# Reading a minibinder interface on an HK97 gp10 family phage protein

The surface this binder covered was mostly helical, with an acidic patch on one stretch of the target and, on another, a small hydrophobic patch bordered by charged side chains. The target was an HK97 gp10 family phage protein from Peptoniphilaceae, and the binder a 69-residue miniprotein with two helices. Every structure and outcome here reflects a computational prediction, not a laboratory measurement.

Target sequence: MAIRVDIKGLDDSLKKLKDLPHIFDEELSKAMNDEGLDWRDDVRANTPVDTGDLRRSWVFAGVEKSGFIFEMDLSNNLEYADYVEYGHRQEPGRFVPAIGKRLKANYVSGYYMLRDGTNRLEESLPKSLEEAIAIARSRLND

Starting binder: DREVILPSNPEELEISRFLKGFIREAERLLRRAERDGDARRAAHARRRLDRLQRAYIDSFGLPAEEDDQ

A model of the two together, with the target as the first chain:
Amino acid sequence: MAIRVDIKGLDDSLKKLKDLPHIFDEELSKAMNDEGLDWRDDVRANTPVDTGDLRRSWVFAGVEKSGFIFEMDLSNNLEYADYVEYGHRQEPGRFVPAIGKRLKANYVSGYYMLRDGTNRLEESLPKSLEEAIAIARSRLND
Amino acid sequence: DREVILPSNPEELEISRFLKGFIREAERLLRRAERDGDARRAAHARRRLDRLQRAYIDSFGLPAEEDDQ
Repeated sequence: MAIRVDIKGLDDSLKKLKDLPHIFDEELSKAMNDEGLDWRDDVRANTPVDTGDLRRSWVFAGVEKSGFIFEMDLSNNLEYADYVEYGHRQEPGRFVPAIGKRLKANYVSGYYMLRDGTNRLEESLPKSLEEAIAIARSRLND
Repeated sequence: DREVILPSNPEELEISRFLKGFIREAERLLRRAERDGDARRAAHARRRLDRLQRAYIDSFGLPAEEDDQ
């Protein structure tokens, strides 16, 4: 999952700049990295414990920038990660003697830990970036 | 892949007012996380609050809660 932010859309005063000042680069990168580490920890915490390899395999690649674009990525390269996230089919109609019924579900629901964690990140990230801009502006007044 | 579009446009000339607003918001988030027993959210809100408070003191010489401007 990649998150891309164009900070020229963030603040009208930045739209007038030819190049991003180093102070803004520093503060925005710090804020975004902190959000990214929290994003990873959120997704890890919601990954099923009985998939210990899956939980350990979340990779946050850090924050990269090009001009006014900041990008970060959270990924998991285990091949069964998609089945745990989105769910999967199982054998329908298996009889369960303990309850005397056949299972009617032929689909195991997903955990959606990455989707849900990403939705929470999208709720928090804009405010953190606005805070970083305000901090960067305050440093420029020094 | 997603793009984040941010709606806010902070006023350059009133940086102290914007920092105070962000400090109050981070304090609210911290108190909520503490009430809920959510250690991760509390730590995250604390880090944001600490950065904002430090920036305020560095820029204006007073803690935000003591500055009445």

Each variant was made from, and ranked against, the best design so far, called the reference.

## 1. N9E

Asn9, in the binder's N-terminal loop, lay against target Asp12 and hydrogen-bonded to its side chain and backbone. Against the target, the N9E form was predicted to perform worse than the reference. It could not be placed reliably, perhaps because glutamate lacks the amide donor and would repel Asp12.

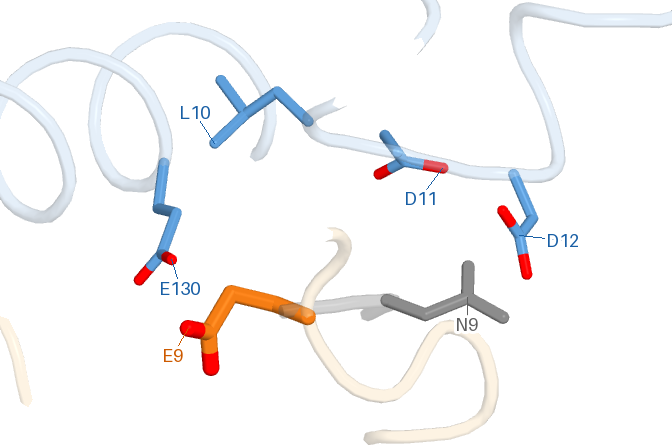
N9E, with the old side chain gray, the new one orange, and target Leu10, Asp11, Asp12 and Glu130 blue. Throughout, dashed lines are the polar contacts of just the one model drawn; a bond that most other predictions lack is treated as absent in the text.

## 2. D67A

Asp67, in the binder's tail, had no lasting contact with the target. With D67A, the binder was predicted to bind more tightly, and the swap was kept. Ala67 found no partner either, although binder Leu19 now reached target Ile135. Shedding a negative charge may have suited the acidic surface, but the local contacts offered no explanation.

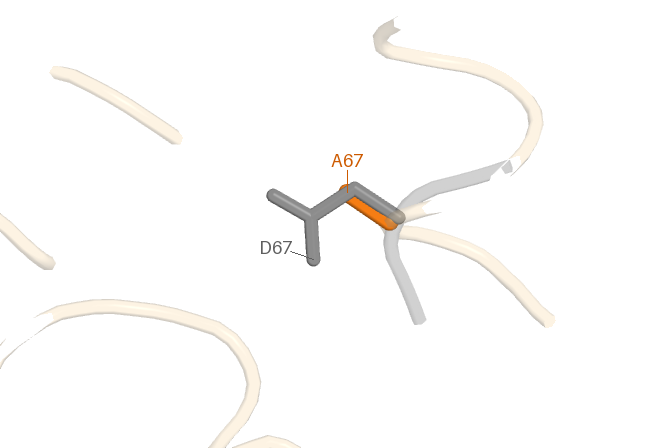
D67A, with no target residue near enough to draw.

## 3. S59K

Ser59, on binder helix 2, hydrogen-bonded to the backbone and side chain of target Ser138. For the S59K variant, the modelled interface bound better, making it the new reference. Lys59 kept the backbone bond and traded the other for packing against Ser138, while binder Ile15 lost touch with target Asn141. A long, positive side chain probably suited this spot near the target's terminal Asp142.

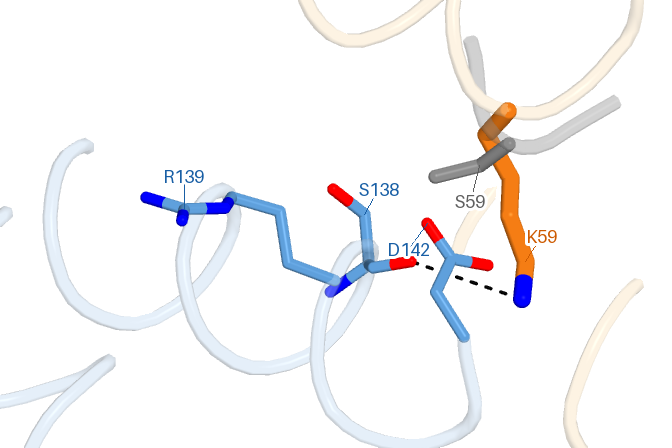
S59K beside target Ser138, Arg139 and Asp142.

## 4. K59N

K59N replaced that lysine, which rested on target Ser138 and bonded to its backbone, with a short amide. Predicted binding worsened sharply, so Lys59 stayed. No dependable pose emerged. Asparagine may have offered neither the reach of lysine nor the compact hydrogen-bonding geometry of serine.

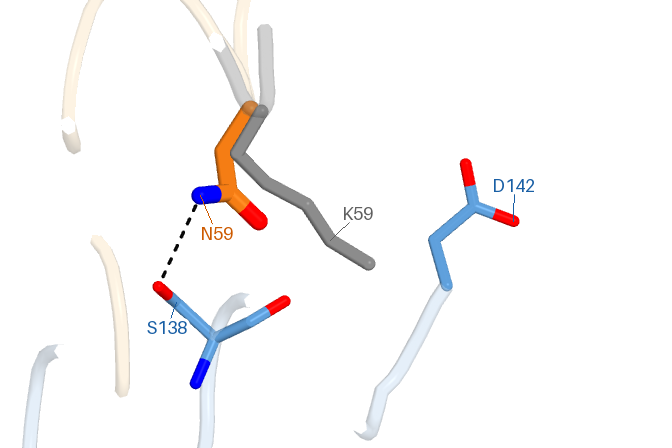
K59N beside target Ser138 and Asp142.

## 5. R40E

Arg40, on binder helix 2, lay across target Asp38, Asp41 and Asp42 and formed salt bridges with Asp38 and Asp42, though target Arg120 was also close. The R40E form was predicted to perform far worse than the reference. Glu40 held no stable contact, as one would expect of a carboxylate facing a cluster of aspartates.

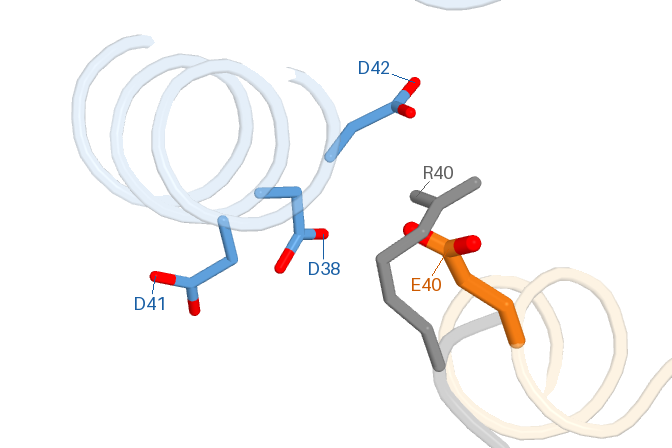
R40E with target Asp38, Asp41 and Asp42.

## 6. I5R

Ile5, in the binder's N-terminal loop, made no consistent contact with the target. With I5R, computed binding was tighter, and the swap was carried forward. Arg5 only grazed target Asp142, and binder Leu19 lost its contact with target Ile135. General attraction to an acidic target could account for the gain, but so faint a contact was thin evidence.

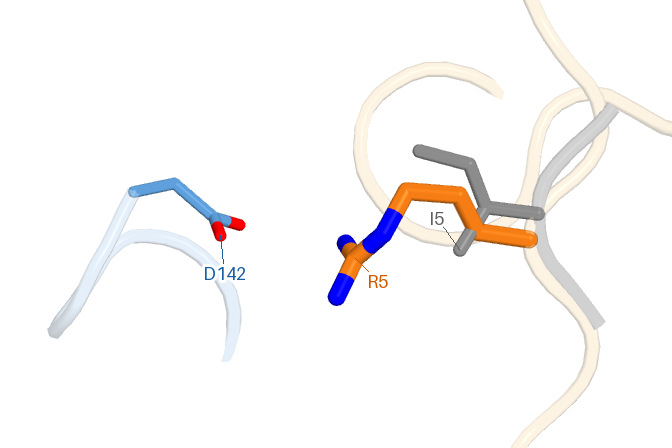
I5R with target Asp142.

## 7. H44E

His44, a turn beyond Arg40 on binder helix 2, hydrogen-bonded to target Glu35 and leaned on Asp38. For the H44E variant, the interface was predicted to bind far worse. The binder had no well-defined placement, plausibly because the swap put a negative charge beside those acids.

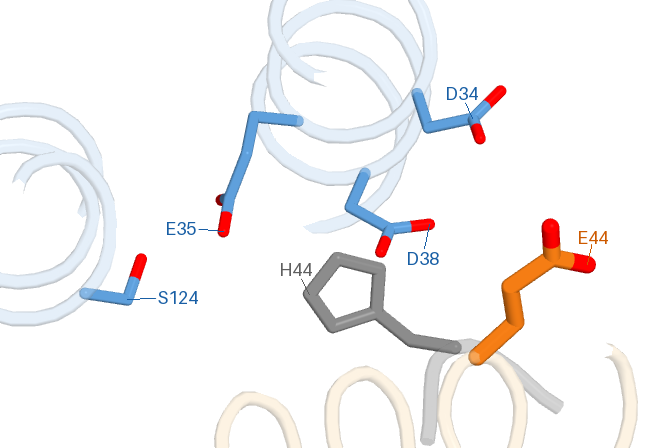
H44E with target Asp34, Glu35, Asp38 and Ser124.

## 8. L52W

L52W enlarged a leucine on binder helix 2 that nestled against target Glu131 and Ile135. Predicted binding fell steeply. The complex could not be modelled with confidence, so the cause was uncertain, but the indole was probably too bulky for the space leucine filled.

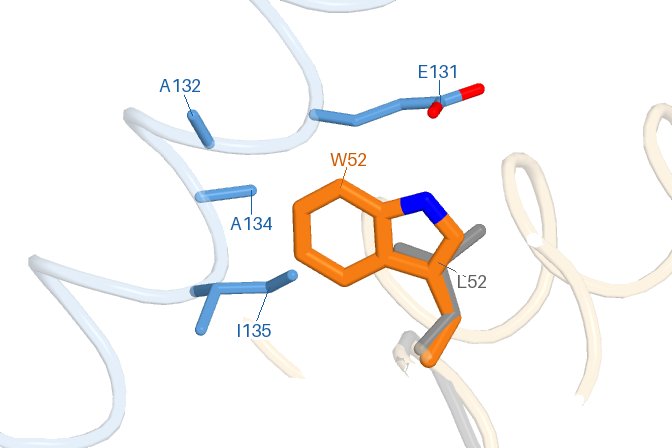
L52W laid onto the reference pose, with target Glu131, Ala132, Ala134 and Ile135.

## 9. F22H

Phe22, on binder helix 1, covered target Glu130, Glu131 and Ala134. Against the target, the F22H form was expected to perform far worse than the reference. His22 still met the glutamates but no longer reached Ala134. Elsewhere, binder Ile15 lost target Arg137, while binder Leu19 regained target Ile135. The smaller, more polar ring likely made a poorer cover for the alanine methyl group.

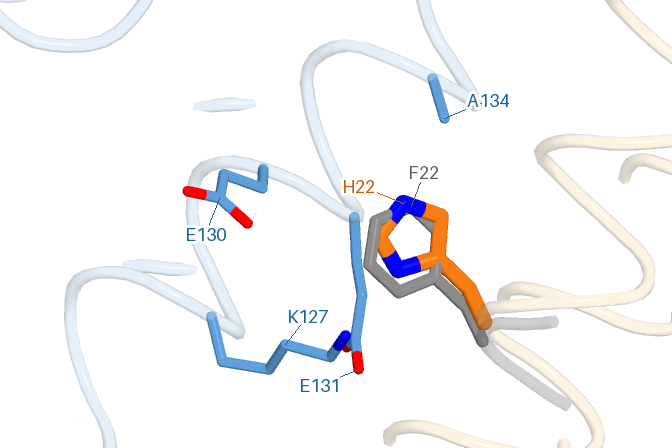
F22H with target Lys127, Glu130, Glu131 and Ala134.

## 10. I15T/F22Y

Both swaps fell on binder helix 1, where Ile15 rested against target Arg137 and Ser138, and Phe22 against target Glu130, Glu131 and Ala134. With I15T/F22Y, the binder was predicted to bind much more loosely. It adopted a different pose, with Tyr22 on target Ala45 and Thr15 brushing target Ala45, Asn46 and Arg55. Adding hydroxyls to a hydrophobic face may have disfavored the original arrangement, though neither swap could be blamed alone.

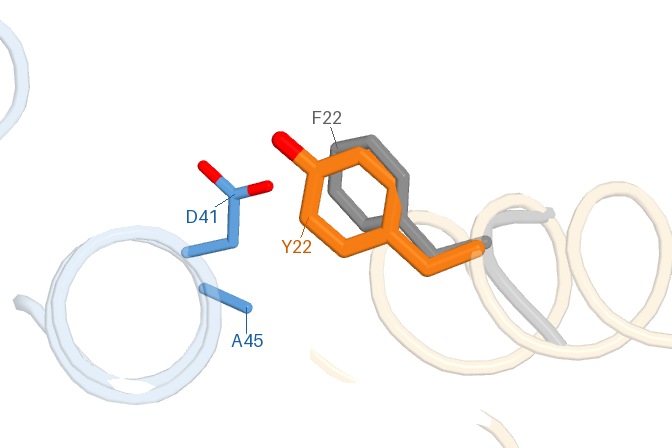
F22Y, with the reference binder laid onto the variant's pose, beside target Asp41 and Ala45.

## 11. L52H

L52H put a polar ring where binder Leu52 met target Glu131 and Ile135. For this variant, the computed interface bound far worse. As with tryptophan, no trustworthy pose was found, suggesting that this site depended on both the shape and the nonpolar character of leucine.

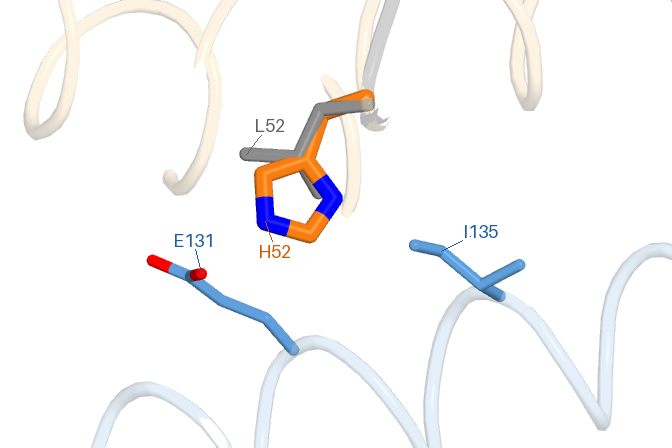
L52H laid onto the reference pose, with target Glu131 and Ile135.

## 12. E25A/H44R

E25A/H44R replaced binder Glu25, a helix 1 residue with no regular target partner, and His44, which engaged target Glu35 and Asp38. Predicted binding worsened greatly. Ala25 stayed out of contact, whereas Arg44 formed salt bridges with both acids and still leaned on Asp38. Binder Leu19 also picked up target Ile135, and binder Arg40 was no longer close to target Arg120. These contacts looked favorable and did not explain the result.

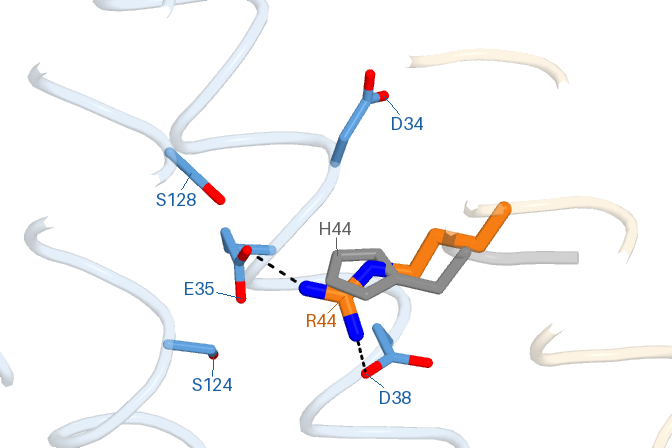
H44R with target Asp34, Glu35, Asp38, Ser124 and Ser128.

## 13. F18I/K59L

Phe18, on binder helix 1, skimmed target Ala134 and Arg137. Binder Lys59 held target Ser138 and, in this reference, also formed a salt bridge with Asp142. The F18I/K59L form was predicted to perform far worse. Ile18 kept the same light contacts, while Leu59 lay against Ser138 and Asp142 without the hydrogen bond or salt bridge. The pose shifted, parting binder Ile15 from target Arg137 and costing binder Arg40 its bridge to target Asp38 and its packing against Asp41. Losing the lysine's polar contacts was a plausible cause, but F18I may have contributed.

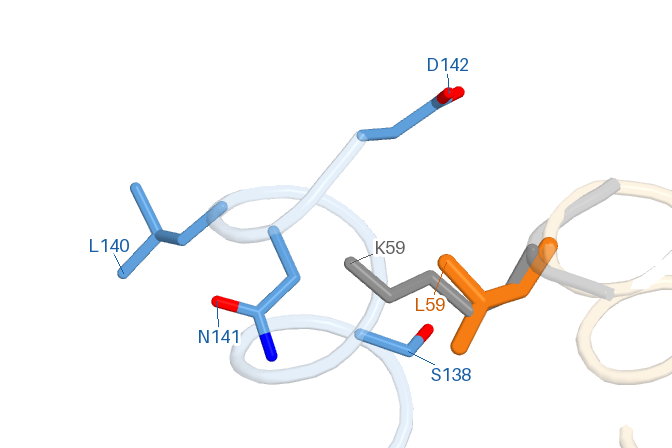
K59L with target Ser138, Leu140, Asn141 and Asp142.

## 14. E11F/R40D

Glu11, on binder helix 1, lightly touched target Arg137 and Asn141, while binder Arg40 engaged target Asp38, Asp41 and Asp42. With E11F/R40D, modelled binding was far looser. The binder settled into no reliable position. Given the R40E result, an acid at position 40 was the likelier culprit, although E11F was not tested separately.

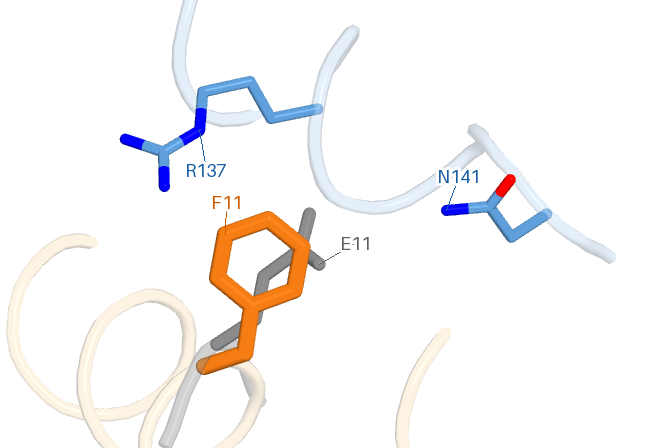
E11F laid onto the reference pose, with target Arg137 and Asn141.

## 15. F18L/A26L

On binder helix 1, Phe18 made only glancing contact with target Ala134 and Arg137, and Ala26 had no steady partner. For the F18L/A26L variant, the interface was predicted to bind better, and both swaps entered the reference. Leu18 just reached target Arg137, Leu26 brushed target Glu131, and binder Arg48 gained a hydrogen bond to target Ser128. The leucines may have adjusted how the helices sat, but their separate contributions were unresolved.

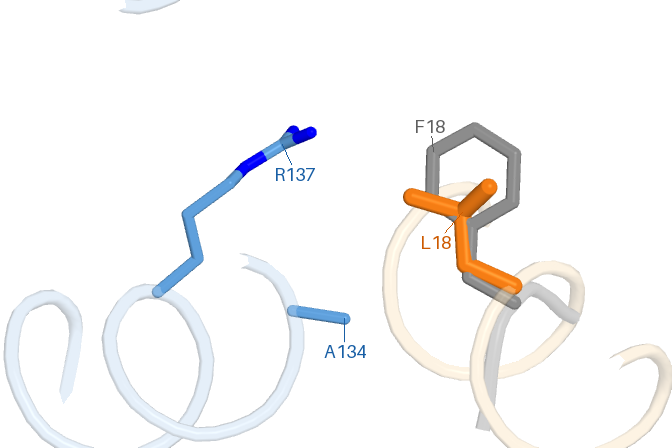
F18L with target Ala134 and Arg137.

## 16. H44R

H44R, here on its own, replaced the binder histidine that bonded to target Glu35 and rested on Asp38. Predicted binding deteriorated sharply. Arg44 made no persistent contact and the pose moved, with binder Ile15 losing target Arg137 and binder Arg40 losing target Asp42. This swap could therefore have accounted for the E25A/H44R result too. Since glutamate also fared poorly here, the size and hydrogen-bonding geometry of histidine probably mattered more than charge.

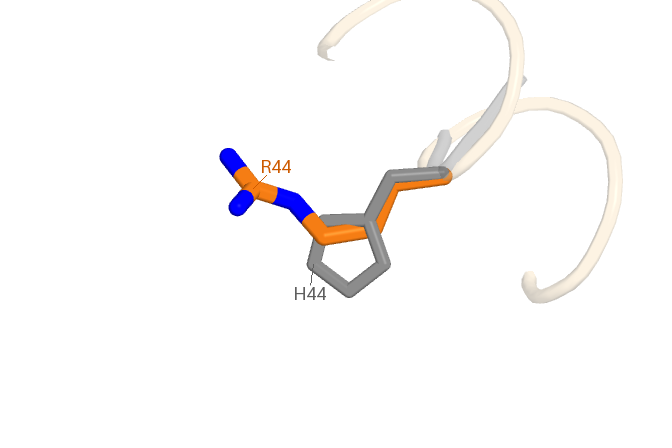
H44R, with the reference binder laid onto the variant's pose and no target residue near enough to draw.

## The best design and what the target favors

The best design was variant 15, which carried I5R/F18L/A26L/S59K/D67A. It had a confidently modelled interface and was predicted to bind far better than the start.

Final binder: DREVRLPSNPEELEISRLLKGFIRELERLLRRAERDGDARRAAHARRRLDRLQRAYIDKFGLPAEEADQ

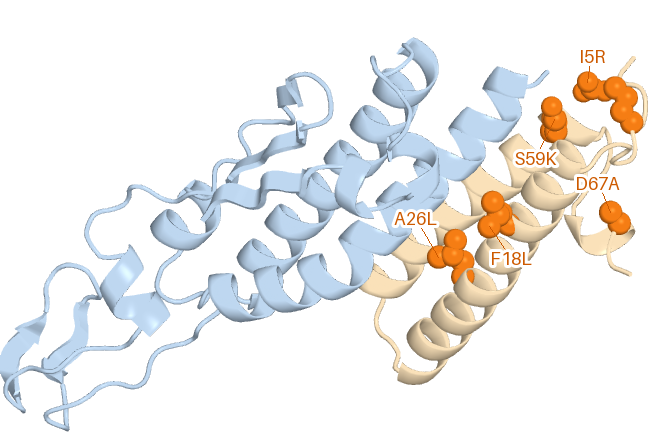
The final complex, with the target pale blue, the binder pale orange, and side chains that differ from the start as orange spheres.

At the acidic patch, the predictions favored an arginine at binder position 40, against target Asp41 and Asp42, and a histidine at 44, against target Glu35 and Asp38. Binder Arg47 and Arg48, never varied, added salt bridges to target Asp34 and Glu131, respectively. Farther along helix 2, lysine was preferred at 59, where it could reach both target Ser138 and Asp142.

Around target Ala134 and Ile135, the predictions favored closely fitting nonpolar side chains, notably binder Phe22 and Leu52, with Ile15, Leu19 and Ala55 extending the packing. Binder Glu11 and Glu14 paired with target Arg137, so acids had a place where the facing residue was basic. Several gains came at the margins, from Arg5, Ala67 and the Leu18/Leu26 pair.

The swaps to avoid, by these predictions, were acids at 40 or 44, arginine at 44 despite its complementary charge, histidine at 22, bulky or polar rings at 52, and asparagine at 59.